# Fitting an antibody to the strands of a CheW-like domain

The surface this antibody covered was made mostly of beta strands, with a few adjoining loops, and mixed hydrophobic side chains with acidic and polar ones. It belonged to a CheW-like domain-containing protein from Chloroflexota, and the sequence shown may be just one domain of that protein.

Target: MMSIMMKMKSEQLAILTVRVGEQLWGFLIEDVVEVAAMVALSSPPGKPPHLLGFANRHGDVMPVLDLRVMLGLGASTVDINTLFVVVRWQGKLTGLVVDDVLQVDYFPSDALSETRNAGQYIRGIIRYNEHLIQVLAVEPLVYEV

Starting antibody Fv: VH: QVQLVQSGAEVKKPGSSVKVSCKASGGTISRQPISWVRQAPGQGLEWMGWILPVEDQKNYAQKFQGRVIITADESSNTAYMELNSLKSEDTAVYYCAKLRPIAIGRRLKLLALAMDIWGQGTMVTVSS VL: DIVLTQTPLSLPVSLGDQASISCRSSQSLLTSNGITLLHWYLQKPGQSPKLLIYKVSNRASGVPDRFSGSGSGTDFTLKISRVEAEDLGVYFCSQNTESGIITFGAGTKLELK

Predicted starting complex, target first:
């Protein structure tokens, strides 16, 4: 018998809300592995502007990307207090630097207006009360080598 | 904007129980992680516990484990804190506060918890 | 439980002074993910507490930039660059563990000389 917990879980979206530039962006919680503070990166010569380098997180080597650059904003200023969001797509891990990690927000499951035409990295938009959150599609972000 | 309004002051006898309500407006209580904090007269803040109804999660401070029950009622949009076996040292102002869950760790079962919106407080006096 | 020790317990100031409040924890507040879960609140007389700073150094919405937080590990500082009358009250540091256990420091009363 499906419980009320299963119904509530399927009826809610959990979004990790972040700030990049002046705007709010979001990740579906199911796409997020963790949030972490910056670590030392291995930085190959001649890397593209959006690649900050490679991190070793718990034995896994992953690229760390500058989400500001990917979204057409100026490069991030990176220091030891900089936060990045680790996302997963089909077993591959990628770190995404953001300007701030705000909170987990919960919305009705029908709050996300999905669109494939809104932009390369946009899965959809949440317009809920006074909030506008652009929800990121993780797949295209992970394949930005 | 979420607002929290608490029930009125209460005077209780030792050994009895108190149940303080915290009604939310401008948001739905099932999606609002709610914490309870008390402050005895002239003293500091003491965390009692929190509830996140949407994830079916609760956590209690060790000091209050077994005496405190924190619940939420979605239909009335109200959180409750019940404290049993009252003693005179339970005389305090009891606050509810909305938590701001900050993502940490795997699957973001988190619980990092700045309290950004506070109720007005409820004075509970325990005397014989 | 993690104990937070604030110093001083009382801080008399004149308006326009700099103020500095210390919070020391009984163990490191650095999480396994490199994030430090140390927060600051202000409680004005007769009012509920208000969130001032979260995660060591992030100002809450509406908090003036004369407030700054710093620190790491076990030692944390709240600074007010120029004290104004509305800054008077009791300042509390607070921490939470990754499992969601919360504690507070005893408070520092910022008051006029």
């Amino acid at each position: 018998m499906m419980s009320i917990m299963m119904k509530m879980k399927s009826e809610q979206l959990a979004i990790l809300t972040v700030r990049v530039g002046e705007q709010l962006w979001g990740f579906l919680i199911e796409d997020v592995v963790e949030v972490a503070a910056m670590v030392a990166l291995s930085s190959p010569p001649g890397k593209p502007p959006h690649l900050l380098g490679f991190a070793n997180r718990h034995g896994d080597v992953m690229p760390v990307l500058d989400l500001r650059v990917m979204l057409g904003l100026g490069a991030s200023t990176v220091d030891i207090n900089t936060l990045f969001v680790v996302v997963r797509w089909q077993g591959k891990l990628t770190g995404l630097v953001v300007d701030d990690v705000l909170q987990v927000d919960y919305f009705p499951s029908d709050a996300l207006s999905e669109t494939r035409n809104a932009g390369q990295y946009i899965r959809g938009i949440i317009r809920y009360n006074e909030h506008l959150i652009q929800v990121l599609a993780v797949e295209p972000l992970v394949y930005e080598v | 904007q979420v607002q929290l309004v608490q029930s009125g002051a209460e005077v209780k006898k030792p050994g009895s129980s108190v149940k303080v309500s915290c009604k939310a407006s401008g948001g739905t209580i099932s999606r609002q992680p709610i914490s309870w904090v008390r402050q005895a007269p002239g003293q500091g803040l003491e965390w009692m516990g929190w509830i996140l109804p949407v994830e079916d999660q609760k956590n209690y401070a060790q000091k209050f484990q077994g005496r405190v029950i924190i619940t939420a009622d979605e239909s009335s949009n109200t959180a409750y804190m019940e404290l049993n076996s009252l003693k005179s040292e339970d005389t305090a102002v009891y606050y509810c506060a909305k938590l701001r869950p900050i993502a940490i760790g795997r699957r973001l079962k988190l619980l990092a918890l700045a309290m950004d919106i506070w109720g007005q407080g409820t004075m509970v006096t325990v005397s014989s | 439980d993690i104990v937070l020790t604030q110093t001083p317990l009382s801080l008399p100031v004149s308006l326009g002074d700099q103020a500095s409040i210390s919070c020391r924890s009984s163990q490191s507040l650095l999480t396994s993910n490199g994030i430090t879960l140390l927060h600051w609140y202000l409680q004005k007389p007769g009012q509920s507490p208000k969130l001032l700073i979260y995660k060591v150094s992030n100002r809450a919405s509406g908090v003036p930039d004369r407030f700054s937080g710093s620190g790491s590990g076990t030692d944390f500082t709240l600074k007010i660059s120029r004290v104004e009358a509305e800054d008077l009250g009791v300042y509390f540091c607070s921490q939470n563990t990754e499992s969601g256990i919360i504690t507070f420091g005893a408070g520092t009363k910022l008051e006029l000389k």

All structures and binding effects described here were computed, and none was measured. Residues marked VH or VL belong to the antibody and all others to the target, with numbering running sequentially along each chain. Each candidate was made from the current lead, initially the starting antibody, and compared with it.

## Candidate 1: VH 105 and VL 35

VH glycine 105 to histidine was paired with VL isoleucine 35 to arginine. The glycine, in CDR-H3, grazed Val33 and Glu34, while the isoleucine, in CDR-L1, rested against Val35, Ala36 and Leu83.

The pair was predicted to destabilize the complex severely and was dropped. No reliable binding arrangement emerged. Crowding at the glycine site or a charge on a hydrophobic patch could each have been responsible.

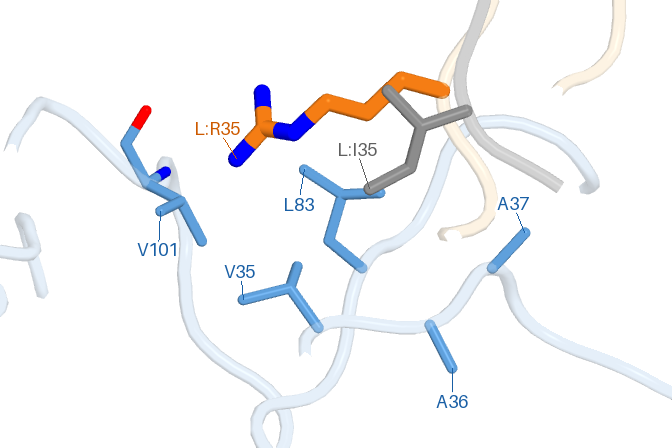
VL isoleucine 35 to arginine near Val35, Ala36 and Leu83, with the old side chain gray, the new one orange and target residues blue. Throughout, dashed lines are the polar contacts of just the one model drawn; the text counts only contacts that most of the models share.

## Candidate 2: VH 106 and 108

Both replacements lay in CDR-H3: VH arginine 106 to tyrosine and VH leucine 108 to methionine. The arginine brushed Val33, and the leucine lay against Ile29 and Val32.

A large predicted destabilization ruled this candidate out. The antibody could not be placed with confidence, so no new contacts were available to explain the loss.

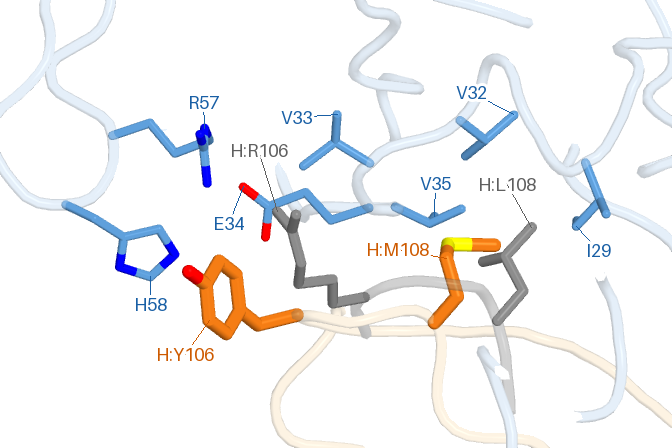
VH arginine 106 to tyrosine and VH leucine 108 to methionine, with Ile29, Val32, Val33 and Glu34.

## Candidate 3: VH 108 and VL 34

VH leucine 108 to histidine altered the contact with Ile29 and Val32. It came with VL glycine 34 to serine, at a CDR-L1 site that skimmed Ala37.

Predicted stability was essentially unchanged, and the current lead stayed. The histidine hydrogen-bonded to the backbones of Ile29 and Val32, and the serine met Ala37. However, the antibody shifted, and VH Val54 left Gln12 and Tyr106. Gains and losses may have cancelled.

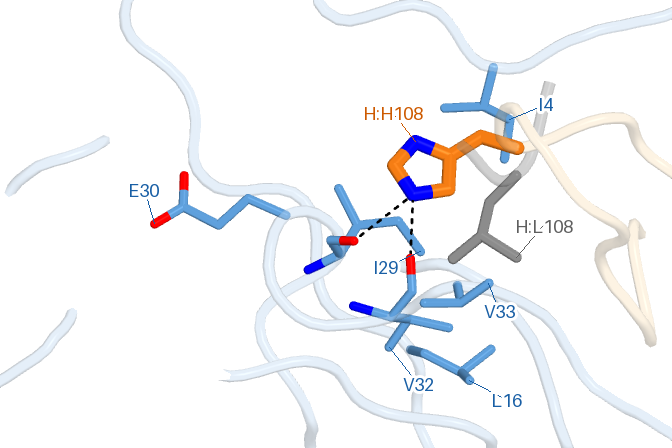
VH leucine 108 to histidine beside Ile29 and Val32.

## Candidate 4: VH 106

The only replacement was VH arginine 106 to leucine, at a position that had just glancing contact with Val33.

This was predicted to destabilize the complex greatly, and it was discarded. The binding arrangement became uncertain. The arginine's sparse contacts did not explain the effect, although its charge or reach may have mattered.

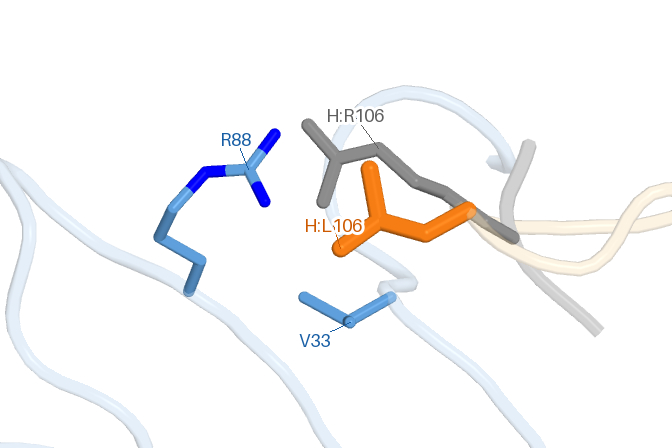
VH arginine 106 to leucine, with Val33 and Arg88.

## Candidate 5: VH 31

VH arginine 31 to asparagine changed a CDR-H1 residue that hydrogen-bonded to Gln12 and lay against Tyr106 and Pro108.

The complex was predicted to be far less stable, with no dependable placement of the antibody, so the arginine stayed. Asparagine can also form hydrogen bonds, but it was probably too short to span the same surface.

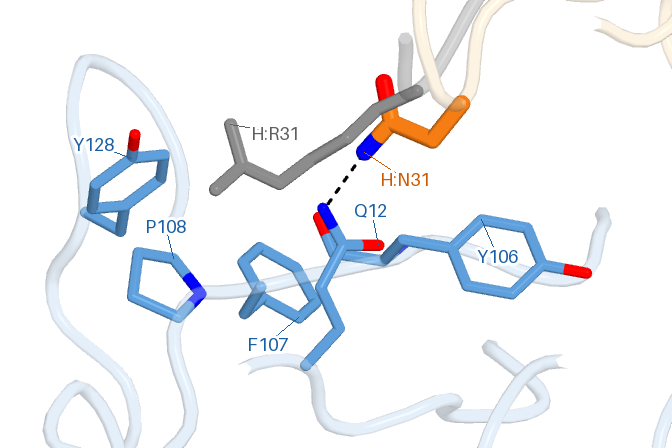
VH arginine 31 to asparagine near Gln12, Tyr106 and Pro108.

## Candidate 6: VL 54

VL tyrosine 54 to histidine involved a framework residue next to CDR-L2 that hydrogen-bonded to Asp100.

The replacement was predicted to stabilize the complex and became the current lead. Histidine kept the bond while the antibody shifted. VH Ile102 reached Leu102, VH Ile104 met Val35, and VH Gly105 formed a backbone hydrogen bond with Val35, although VH Arg31 and VH Val54 lost contacts. The smaller ring may have let CDR-H3 settle closer.

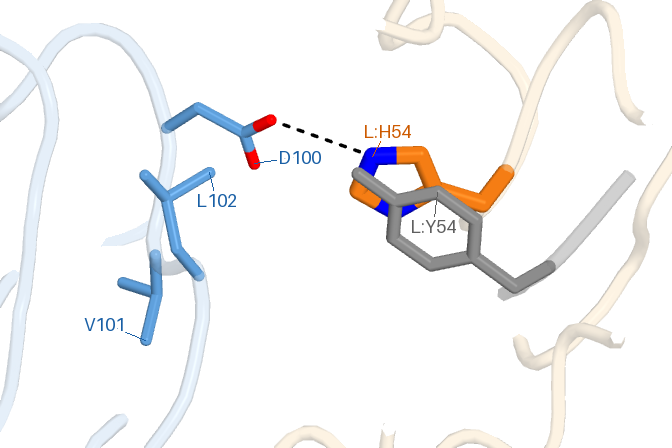
VL tyrosine 54 to histidine beside Asp100, Val101 and Leu102.

## Candidate 7: VL 33 and 58

VL asparagine 33 to alanine accompanied VL asparagine 58 to arginine. In the current lead, the first lightly touched Val35, Ala36 and Ala37, and the second, in CDR-L2, hydrogen-bonded to Asp100.

Together they were predicted to destabilize the complex and were set aside. The alanine made a backbone bond with Ala37, while the arginine formed a salt bridge with Asp100 and bonded to the Asn81 and Asp99 backbones. Losses elsewhere, including VL Lys55 against Leu83 and VH Arg100 with Gln103, may have outweighed these gains.

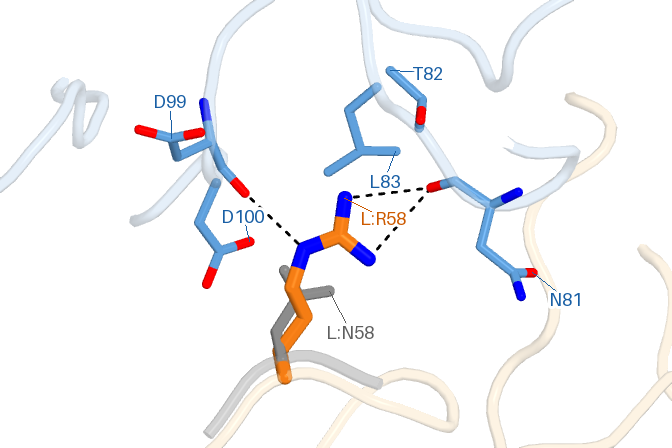
VL asparagine 58 to arginine among Asn81, Leu83, Asp99 and Asp100.

## Candidate 8: VH 100 and 101

VH arginine 100 to glutamine and VH proline 101 to isoleucine changed neighbors in CDR-H3. The arginine hydrogen-bonded to Gln103, and the proline now only skimmed Leu102 and Gln103.

Predicted stability rose, and both were carried forward. Glutamine rested against Gln103, and isoleucine restored a backbone bond with Val104 seen in the starting design. The antibody moved, bringing VH Arg31 onto Phe107 and Pro108 but breaking backbone bonds to Val33 and Val35. Removing proline's rigid ring may have eased strand pairing, though neither replacement was tested alone.

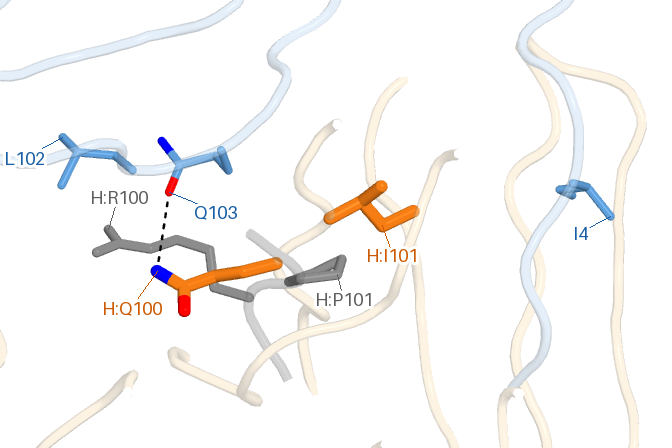
VH arginine 100 to glutamine and VH proline 101 to isoleucine, with Leu102 and Gln103.

## Candidate 9: VH 57

VH glutamine 57 to glutamate added a charge at a CDR-H2 position with no persistent target contact.

It was predicted to leave stability about the same and was not kept. The glutamate also found no partner, which probably explained the indifference, although VH Glu55 lost its packing against Tyr106.

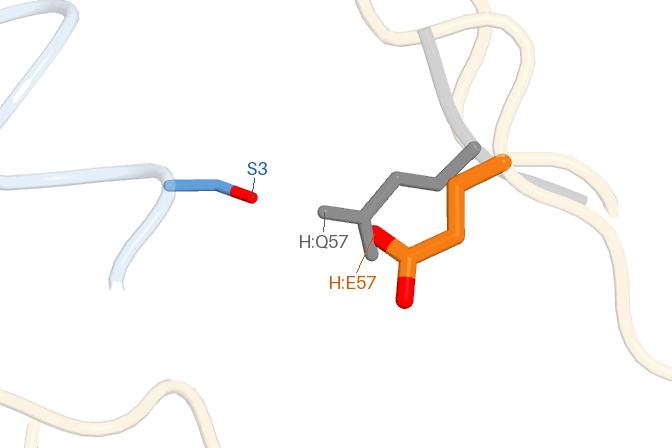
VH glutamine 57 to glutamate near Ser3, with the old antibody laid onto the new pose.

## Candidate 10: VH 58 and 103

VH lysine 58 to isoleucine, in CDR-H2, was combined with VH alanine 103 to valine, in CDR-H3. The lysine had no lasting target contact, and the alanine grazed Ile29 and Val104.

This combination was predicted to stabilize the complex and took over as the current lead. The antibody shifted, yet the isoleucine stayed clear of the target and the valine grazed the same residues. The contacts did not explain the gain.

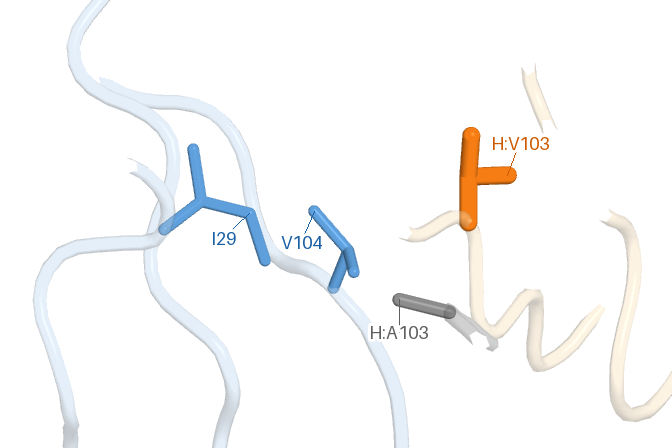
VH alanine 103 to valine near Ile29 and Val104.

## Candidate 11: VH 113 and VL 100

VH leucine 113 to serine, in CDR-H3, came with VL glycine 100 to asparagine, in CDR-L3. Neither original residue consistently touched the target.

The prediction was a more stable complex, so both were retained. The serine made no steady contact and the asparagine only brushed Met2. As the antibody repositioned, VH Arg106 settled against Val33 and formed a salt bridge with Glu34, while VH Ile102 and VH Ile104 lost hydrophobic contacts. The benefit was probably indirect.

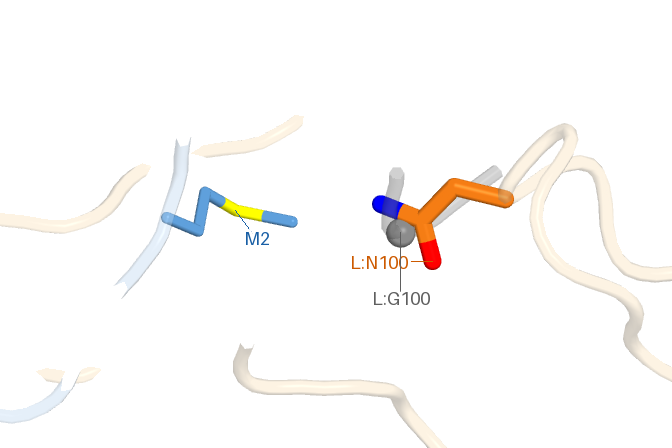
VL glycine 100 to asparagine beside Met2.

## Candidate 12: VH 31 and VL 35

VH arginine 31 to alanine was joined by VL isoleucine 35 to valine. The arginine bonded to Gln12 and covered Tyr106, Phe107 and Pro108, and the isoleucine touched Val35.

The pair was predicted to destabilize the complex and went no further. Valine contacted Val35 and Ala36, but alanine merely grazed Tyr106, and the salt bridge from VH Arg106 to Glu34 disappeared. Given the earlier asparagine result, shortening VH Arg31 was the likelier cause.

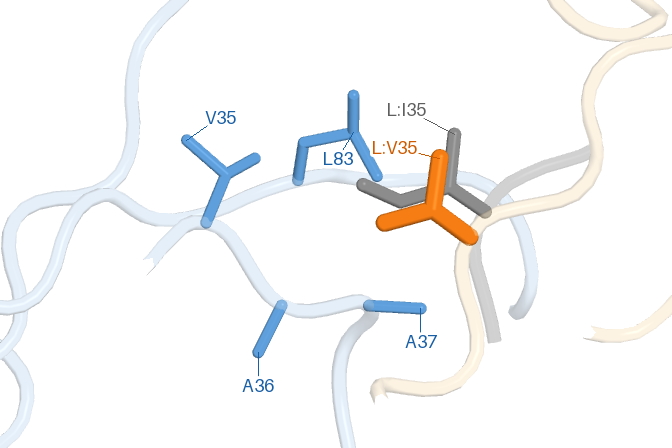
VL isoleucine 35 to valine near Val35, Ala36 and Leu83.

## Candidate 13: VH 52 and VL 58

VH leucine 52 to serine was tried with VL asparagine 58 to arginine. The leucine, in CDR-H2, leaned on Tyr106, and the asparagine lay against Asp100.

Predicted stability fell, and the current lead stood. Arginine again bonded to the Asn81 and Asp99 backbones, but serine lost Tyr106, and VH Arg31 left Phe107 and Pro108. Uncovering this aromatic patch may have been costly, though the new arginine could also have contributed.

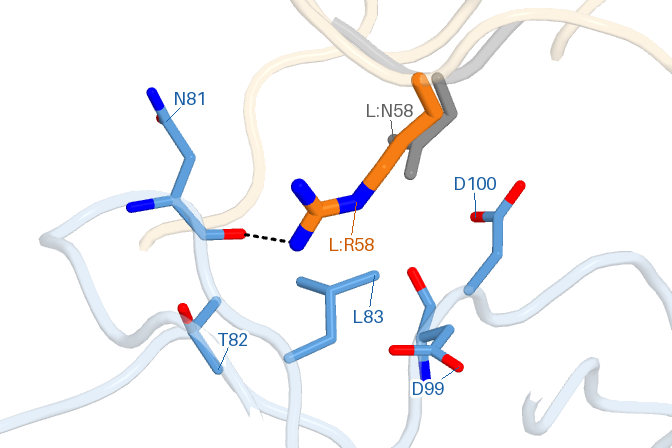
VL asparagine 58 to arginine, with Asn81, Asp99 and Asp100.

## Candidate 14: VH 56 and 110

VH aspartate 56 to glycine was paired with VH leucine 110 to aspartate. The original aspartate, in CDR-H2, formed a salt bridge with Lys7. The leucine, in CDR-H3, made a backbone bond with Met2 and nestled against Ile4.

These replacements were predicted to destabilize the complex sharply and were rejected. Glycine made no steady contact, and the new aspartate hardly reached Ile4. The antibody shifted, and VH Arg31 and VH Leu52 lost packing too. Releasing the target's N-terminal segment at both sites probably contributed.

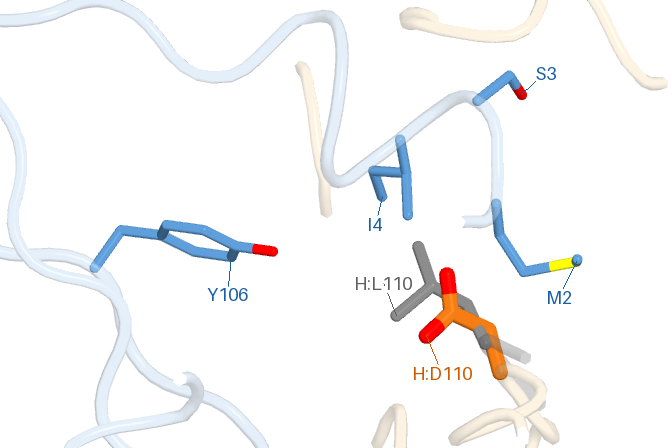
VH leucine 110 to aspartate near Met2, Ser3 and Ile4.

## Candidate 15: VH 52 and 106

VH leucine 52 to isoleucine accompanied VH arginine 106 to isoleucine. The leucine touched Tyr106. The arginine lay along Val33, formed salt bridges with Glu34 and Asp60, and bonded to the Arg57 backbone.

The candidate was passed over, as it was predicted to destabilize the complex. VH Ile52 missed Tyr106, suggesting that shape mattered as well as hydrophobicity. VH Ile106 still touched Glu34 but could not supply the charge pairing. Either loss could have been responsible.

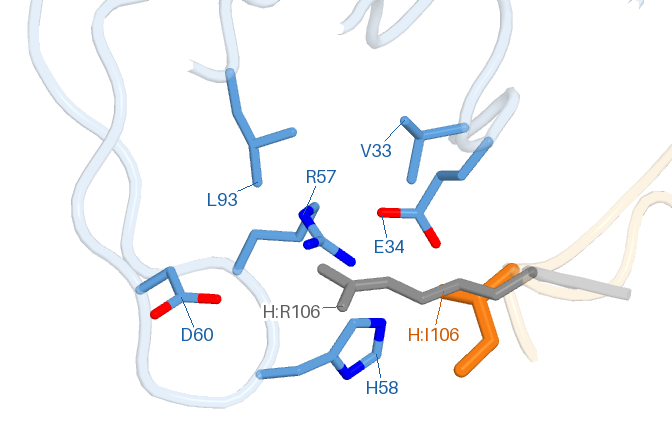
VH arginine 106 to isoleucine among Val33, Glu34, Arg57 and Asp60.

## Candidate 16: VH 100

VH glutamine 100 to threonine shortened a side chain that rested against Gln103.

Threonine was predicted to destabilize the complex, so glutamine remained. The Gln103 contact survived, but hydrogen bonds from VH Lys98 to Gln103 and from VL Asn33 to Glu34 vanished, and VH Arg106 approached the like-charged Arg88. The branched side chain may have nudged the loop out of position.

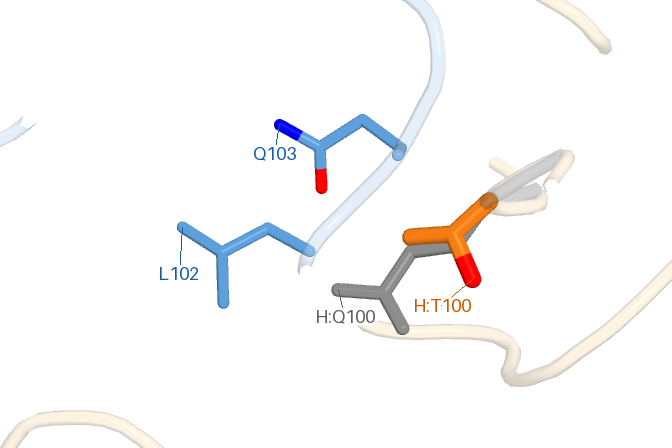
VH glutamine 100 to threonine beside Leu102 and Gln103.

## The resulting design

Candidate 11 was the best overall, with a confidently modelled interface and a complex predicted to be far more stable than the starting one. It carried VH Ile58, Gln100, Ile101, Val103 and Ser113, plus VL His54 and Asn100.

Final antibody Fv: VH: QVQLVQSGAEVKKPGSSVKVSCKASGGTISRQPISWVRQAPGQGLEWMGWILPVEDQINYAQKFQGRVIITADESSNTAYMELNSLKSEDTAVYYCAKLQIIVIGRRLKLLASAMDIWGQGTMVTVSS VL: DIVLTQTPLSLPVSLGDQASISCRSSQSLLTSNGITLLHWYLQKPGQSPKLLIHKVSNRASGVPDRFSGSGSGTDFTLKISRVEAEDLGVYFCSQNTESNIITFGAGTKLELK

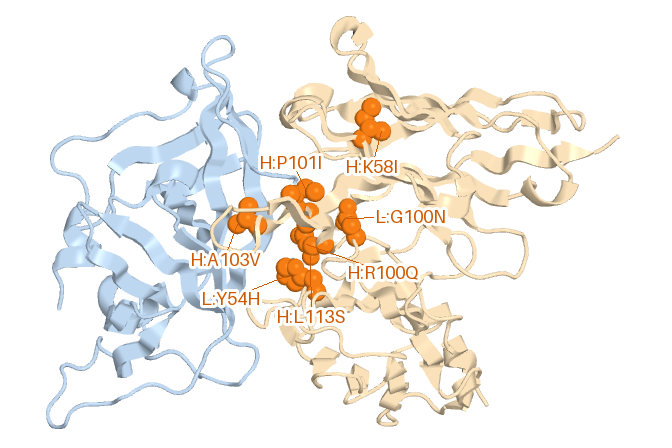
The final complex, with the target pale blue, the antibody pale orange and side chains that differ from the start as orange spheres.

## What this target wants from a binder

The predictions favored long arginines at two sites: VH 31, spanning Gln12 and Tyr106 to Pro108, and VH 106, pairing with Glu34 and Asp60. Every candidate that replaced either was predicted to be less stable.

Along the strands, they favored histidine at VL 54 for Asp100, and glutamine with isoleucine at VH 100 and 101 for Gln103 and the Val104 backbone. VL Asn33 and VL Lys55 supplied further hydrogen bonds to the target's backbone. Paired replacements gave less direct support for leucine at VH 52 against Tyr106, leucine at VH 110 against Ile4, and aspartate at VH 56 opposite Lys7.

The predictions argued against threonine at VH 100 and, more tentatively, against charges facing hydrophobic patches at VL 35 or VH 110. Arginine at VL 58 added bonds but appeared only in candidates predicted to be less stable. The favored designs accommodated new contacts while holding the surface around Tyr106 and the acidic residues within reach.